Mutating a minibinder against a bacterial ArsR/SmtB family metalloregulator

The target is a bacterial metalloregulator, a transcription factor of the ArsR/SmtB family.

Target sequence: MRDTVDASLTIRAKFFRGLADPSRLALLLALRPGEKTVSTLSEETGLSQSNVSNHLACLKDCGLVVNRQEWRHVYYRIADSKVLTLLDIADEVVAENAQRIADCVNYCAPEETPRG

Starting minibinder sequence: SNAAYAEMAEELIEETYDEIDEMPEEMKEEQEELEATLNAYQMEFYDNGNKGAKEMAEILEPFLAEVEEIKAQQ

Computed backbone of the complex, before any changes:
Amino acid sequence: MRDTVDASLTIRAKFFRGLADPSRLALLLALRPGEKTVSTLSEETGLSQSNVSNHLACLKDCGLVVNRQEWRHVYYRIADSKVLTLLDIADEVVAENAQRIADCVNYCAPEETPRG
Amino acid sequence: SNAAYAEMAEELIEETYDEIDEMPEEMKEEQEELEATLNAYQMEFYDNGNKGAKEMAEILEPFLAEVEEIKAQQ
Repeated sequence: MRDTVDASLTIRAKFFRGLADPSRLALLLALRPGEKTVSTLSEETGLSQSNVSNHLACLKDCGLVVNRQEWRHVYYRIADSKVLTLLDIADEVVAENAQRIADCVNYCAPEETPRG
Repeated sequence: SNAAYAEMAEELIEETYDEIDEMPEEMKEEQEELEATLNAYQMEFYDNGNKGAKEMAEILEPFLAEVEEIKAQQ
């Protein structure tokens, strides 16, 4: 029996994995200025409405966005200013390391089965 | 597929709002109740994402038929 050792690291990894999707990042960035509907997000990102709504459900489950209903319209927004701050800090790191990050594209192959 | 069911559920929600909008003024109370029910279904659809889309479509199809039947009683 292995790999039940640290639930906290598993949760943290899951959180960052939620952010590691270009579609979900595009949605979060589109929500920086304020709340928007699925339709508006679809238009701005070029993603289909079903794709947008599915990614928003994932982001909501992770606590990164919340929604509210006004009449028949559903609006999404960034859940907390700490999420905006996280995105800003990430942008600074990326900007300072852009060439390094571009150069590590080939490093993505997972080796998740250690000797065991 | 779940994405196909999600598109279907979105279309059912929109069509059902359109049907509710066509209800005459003498059915205002029924209209308000149906819209409140549909609002709740819409929130559930968005909260569950593609994983819940099939179940939502299965709820919405008979709900749309119910709205159409209520309208036909006029």

All structures and binding outcomes here are computed, not measured.

1. The first variant changes the binder's Y to D at position 17, N to A at position 39 and N to L at position 50. The original residues contact target R72, Q69 and N54, respectively. Relative to the starting design, predicted binding deteriorates sharply. No reliable bound structure emerges, and the loss cannot be assigned to any one mutation.

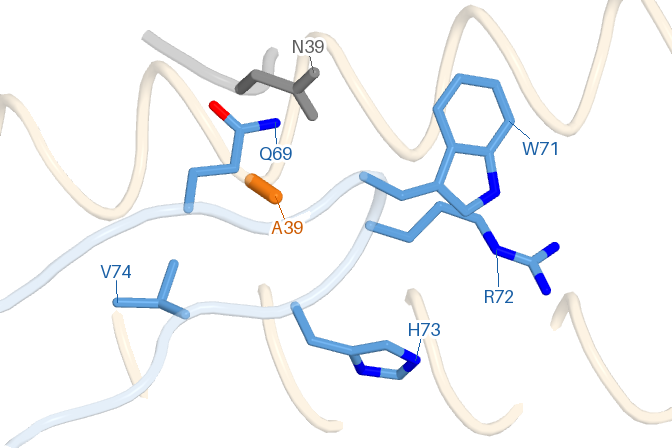
N to A at position 39, with the old side chain gray, the new one orange, and target residues including Q69, W71 and R72 blue. The close-ups each come from a single predicted structure, whose polar contacts are dashed; the text counts only contacts that most of the models share.

2. Binder Y17, which rests against target R72, now changes alone: Y to Q at position 17. Predicted binding after this mutation is much weaker than at the start. The binder's placement is uncertain, but glutamine probably cannot replace the broad aromatic face that tyrosine offers to arginine's flat, charged end.

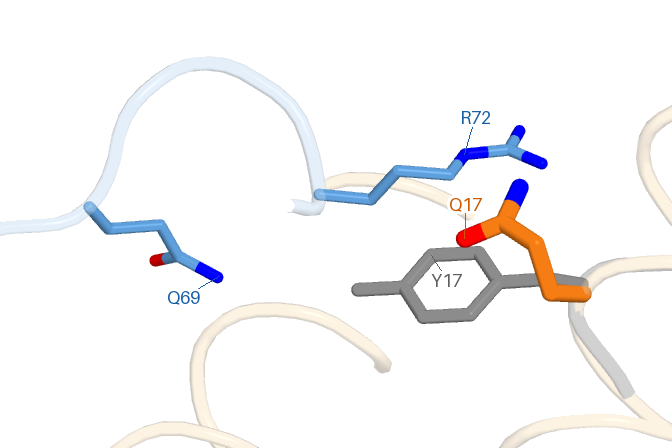
Y to Q at position 17, overlaid on the earlier pose beside target Q69 and R72.

3. This variant combines D to E at position 21 with E to K at position 44. Binder D21 forms a salt bridge with target R72, while E44 has no stable target contact. Think of the pair as a predicted upgrade, which becomes the best design so far. E21 keeps the bridge and also lies against target W71 and R72. Binder E14 gains a salt bridge and a backbone hydrogen bond to R72, and binder Y17 a hydrogen bond to target Q69. Meanwhile, binder E35 loses its bridge to R72, and binder N39 its backbone bond to Q69. Glutamate's longer reach is a plausible cause, though this variant does not separate the mutations.

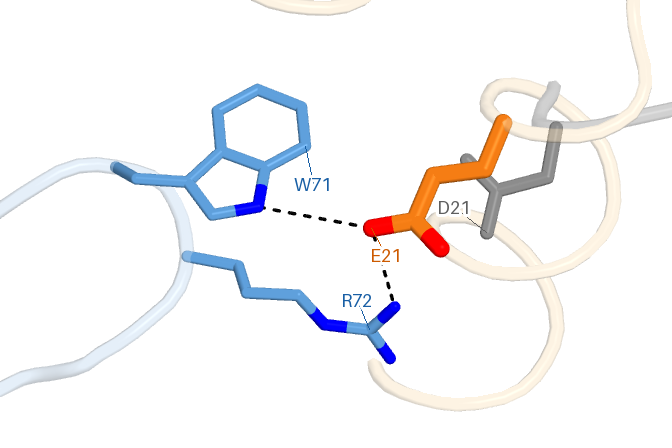
D to E at position 21, with target W71 and R72.

4. Next come Y to L at position 17, E to K at position 35 and D to H at position 47. Y17 contacts target Q69 and R72, E35 has no lasting partner, and D47 bonds with target K60 and N67. Against the best design so far, modelled binding falls steeply, with no dependable pose. Losing the aromatic ring or the salt bridge to K60 could each contribute.

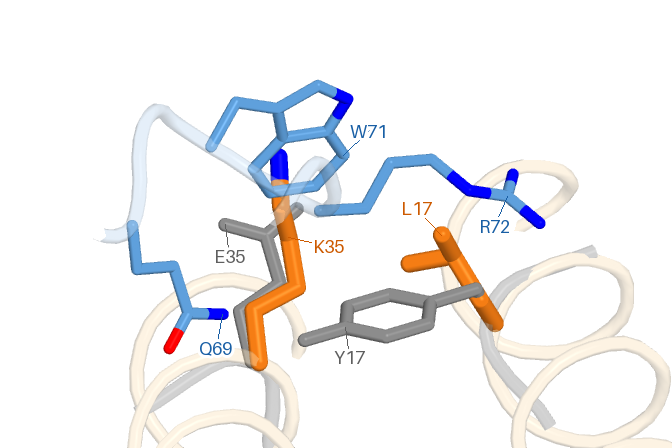
Y to L at position 17 and E to K at position 35, overlaid on the earlier pose near target Q69, W71 and R72.

5. The mutations are M to N at position 43 and N to H at position 50. Binder M43 sits against target Q69 and V74, and binder N50 against target N54. Binding afterward is predicted to be far weaker. The complex is uncertain; lost hydrophobic cover for V74 may matter, but so may the histidine.

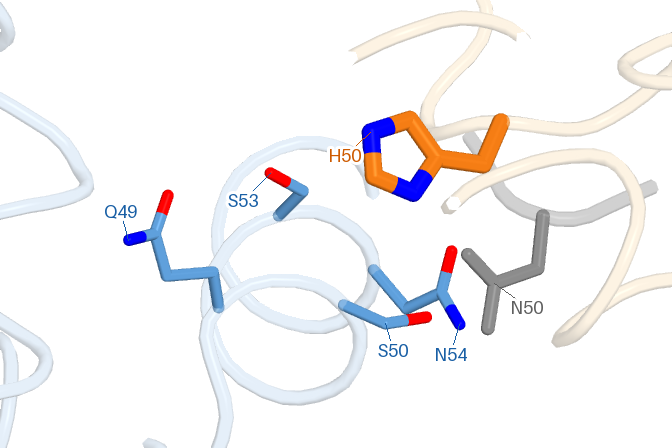
N to H at position 50, with target Q49, S50, S53 and N54.

6. This variant carries E to H at position 7, E to Y at position 14 and N to I at position 39. E7 grazes target S50, E14 pairs with target R72, and N39 hydrogen-bonds to target Q69. Consider the set a major downgrade in computed binding. No trustworthy pose results, so the removal of polar partners for R72 and Q69 is only a possible explanation.

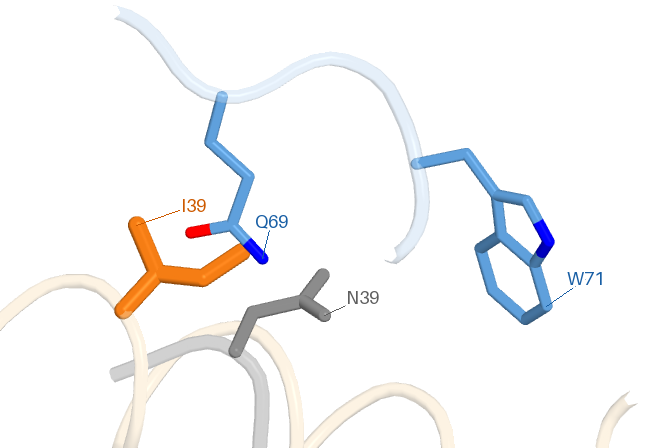
N to I at position 39, overlaid on the earlier pose beside target Q69 and W71.

7. Q to K at position 42 replaces a glutamine that hydrogen-bonds to the backbone of target R72 and touches target V74. Compared with the best design so far, predicted binding deteriorates greatly, and the binder has no clear placement. Lysine probably fails to reproduce the amide's bonding geometry while bringing positive charge near R72.

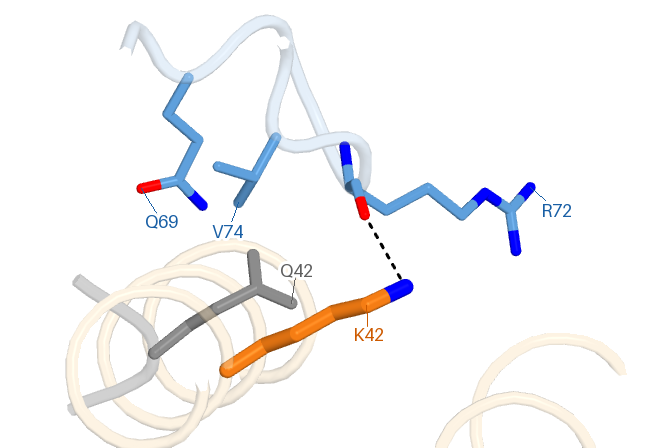
Q to K at position 42, with target Q69, R72 and V74.

8. Y to Q at position 17 is paired with M to W at position 43. Both old residues touch target Q69, with Y17 also meeting target R72 and M43 target V74. Expected binding after these mutations is much weaker, without a credible pose. The glutamine was already damaging alone, so this says little about tryptophan.

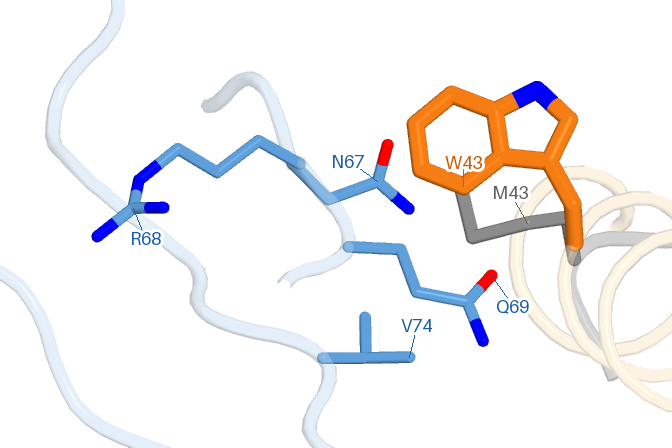
M to W at position 43, overlaid on the earlier pose near target N67, R68, Q69 and V74.

9. G to L at position 49 alters a binder loop residue that just brushes target N54 and A57. Read it as a large predicted downgrade. No convincing complex forms in the model; leucine may crowd the target, or the loop may need a backbone shape that glycine adopts more easily.

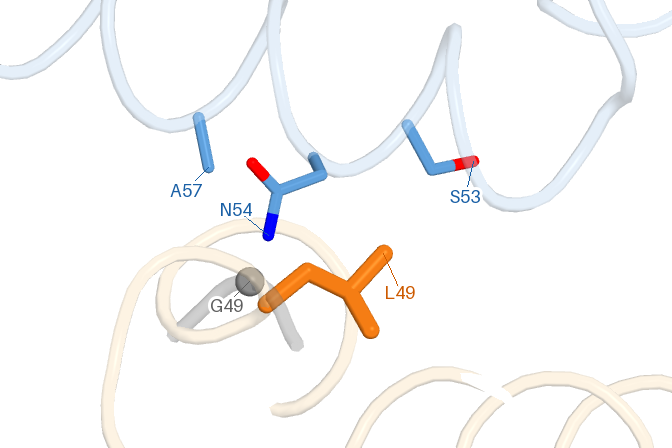
G to L at position 49, with target S53, N54 and A57.

10. E to L at position 10, in the binder's first helix, replaces a glutamate that only skims target Q49, S50 and S53. Predicted binding improves greatly, making this the best design so far. L10 settles against Q49 and S50. Leucine likely covers this patch without the cost of stripping water from an unpaired charge, since even polar residues offer carbon surfaces for packing.

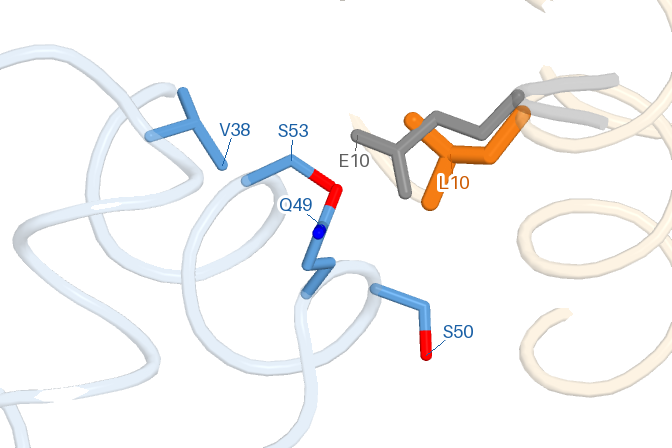
E to L at position 10, with target V38, Q49, S50 and S53.

11. E to D at position 35 shortens a second-helix side chain that lightly touches target W71. Modelled binding after the mutation is weaker. D35 has no stable target contact, and binder E14 loses its salt bridge to target R72, although binder E7 gains a hydrogen bond and packing with target S50. The longer glutamate may help seat the binder against the loop bearing W71 and R72.

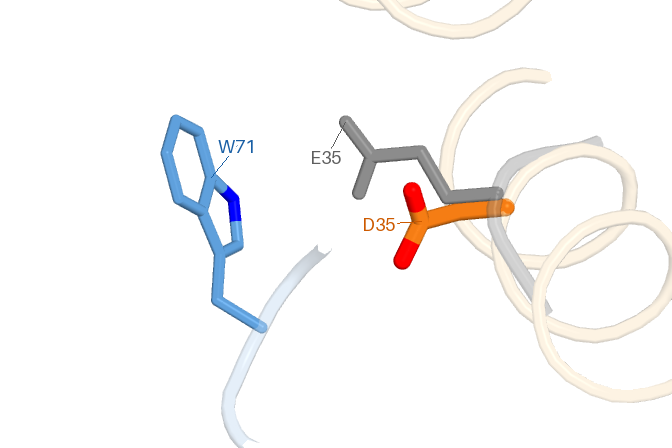
E to D at position 35, with target W71.

12. This variant makes M to Q at position 27, E to R at position 33 and F to H at position 63. These sit in a binder loop, the second helix and the third helix, none in sustained contact with the target. Think of them as an upgrade to predicted binding; all are carried forward. The new residues also lack stable target contacts, so the interface does not explain the gain.

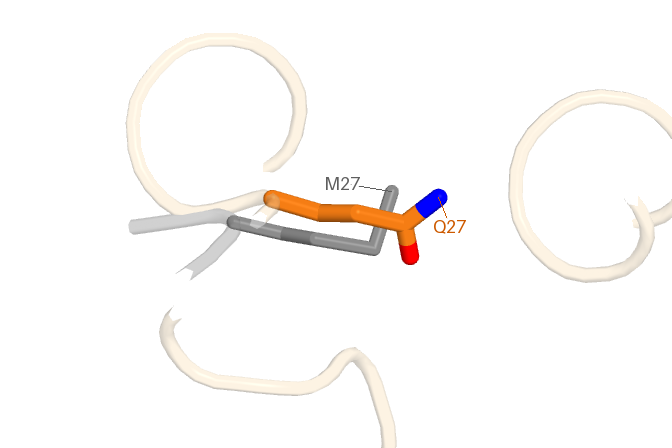
M to Q at position 27, with no target residue near enough to show.

13. N to S at position 50 replaces a third-helix residue that leans on target N54 and makes a backbone hydrogen bond to it. Relative to the best design so far, computed binding deteriorates. Serine keeps both interactions and even adds a hydrogen bond to N54, so the contacts do not account for the loss. Its smaller side chain may fill the space less well.

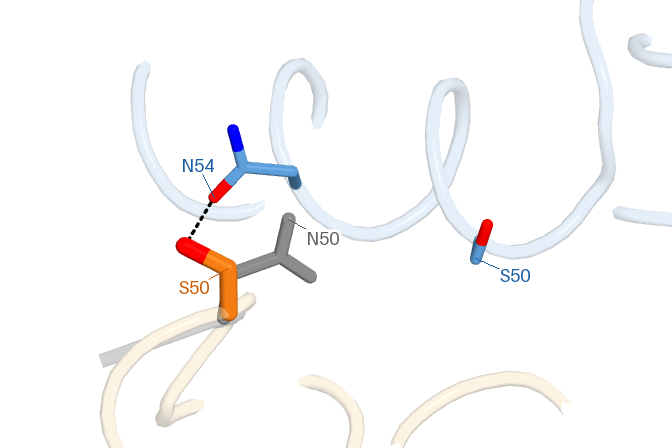
N to S at binder position 50, with target S50 and N54.

14. The first helix receives Y to F at position 17, D to A at position 18 and E to V at position 21. Y17 hydrogen-bonds to target Q69 and lies against target R72, both acids form salt bridges with R72, and E21 touches target W71. Predicted binding afterward is far weaker. F17 still meets R72 but cannot bond to Q69, A18 loses contact, and V21 hardly reaches R72. Binder E14 also loses its bonds to R72, while binder E7 engages target S50. Dismantling the acidic cluster probably matters, but cannot be separated from losing the tyrosine hydroxyl.

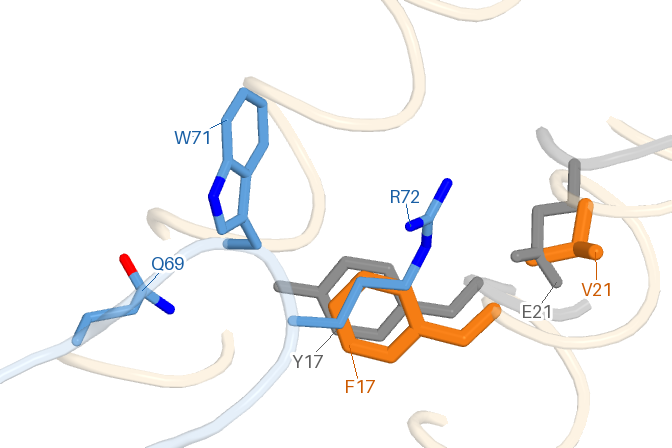
Y to F at position 17 and E to V at position 21, with target Q69, W71 and R72.

15. N to E at position 50 puts an acid where asparagine contacts target N54. Regard it as roughly neutral for predicted binding; the best design so far keeps N50. Glutamate preserves the packing and the backbone hydrogen bond, suggesting that this site tolerates extra length and a negative charge.

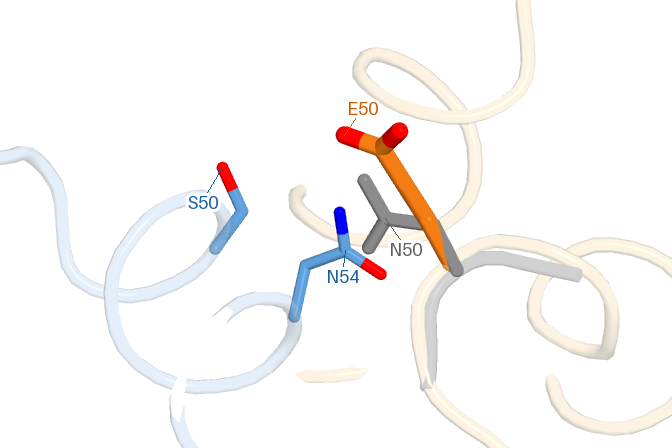
N to E at binder position 50, with target S50 and N54.

16. N to G at position 50 removes the side chain resting on target N54. Against the best design so far, modelled binding declines. Glycine loses both interactions with N54 and merely grazes target S53, although binder D47 picks up a hydrogen bond to target N67. A side chain seems necessary to hold this part of the binder against N54.

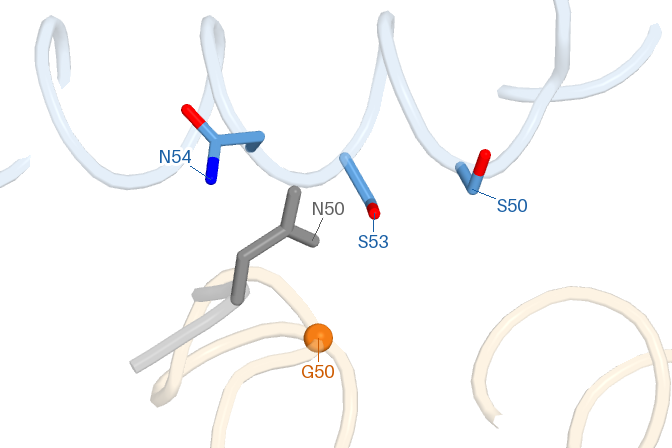
N to G at binder position 50, with target S50, S53 and N54.

17. E to D at position 21 restores the starting residue where glutamate touches target W71 and pairs with target R72. Predicted binding after this reversal is weaker. D21 keeps the salt bridge but loses W71, while binder E14 loses its bonds to R72 and binder Y17 its bond to target Q69. Regained bonds from binder E35, N39 and D47 to target R72, Q69 and N67 apparently do not compensate. This isolates position 21 and supports the inference that glutamate's extra reach helps its neighbors engage.

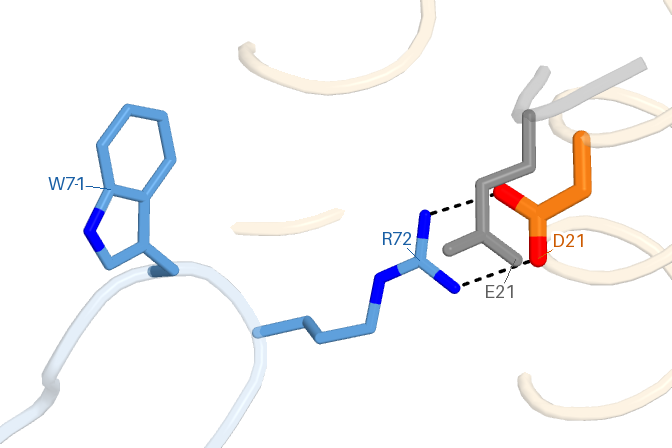
E to D at position 21, with target W71 and R72.

The best design overall is variant 12, predicted to bind far better than the start. It carries L10, E21, Q27, R33, K44 and H63, and its interface is modelled with confidence.

Final sequence: SNAAYAEMALELIEETYDEIEEMPEEQKEEQERLEATLNAYQMKFYDNGNKGAKEMAEILEPHLAEVEEIKAQQ

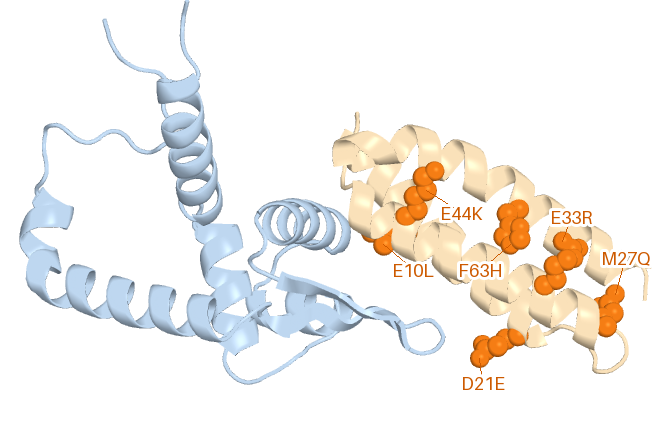
The final complex, with the target pale blue, the binder pale orange and side chains that differ from the start as orange spheres.

The predictions favor a binder that surrounds target R72 with acids at positions 14, 18 and 21, the last a glutamate long enough to reach target W71. They also favor tyrosine at 17, which serves both R72 and target Q69, and leucine over glutamate at 10, against target Q49 and S50.

In the second helix, the favored design keeps E35 against target W71 and Q42 bonded to the target backbone. It also retains the amide of N39 for Q69, hydrophobic M43 and Y46 over target V74, and acidic D47 for target K60, though none of these is tested alone. Further along, glycine suits binder position 49, and asparagine or glutamate suits position 50, beside target N54.

The predictions argue against removing the ring at 17, shortening the acids at 21 or 35, and placing lysine at 42, leucine at 49 or a very small residue at 50.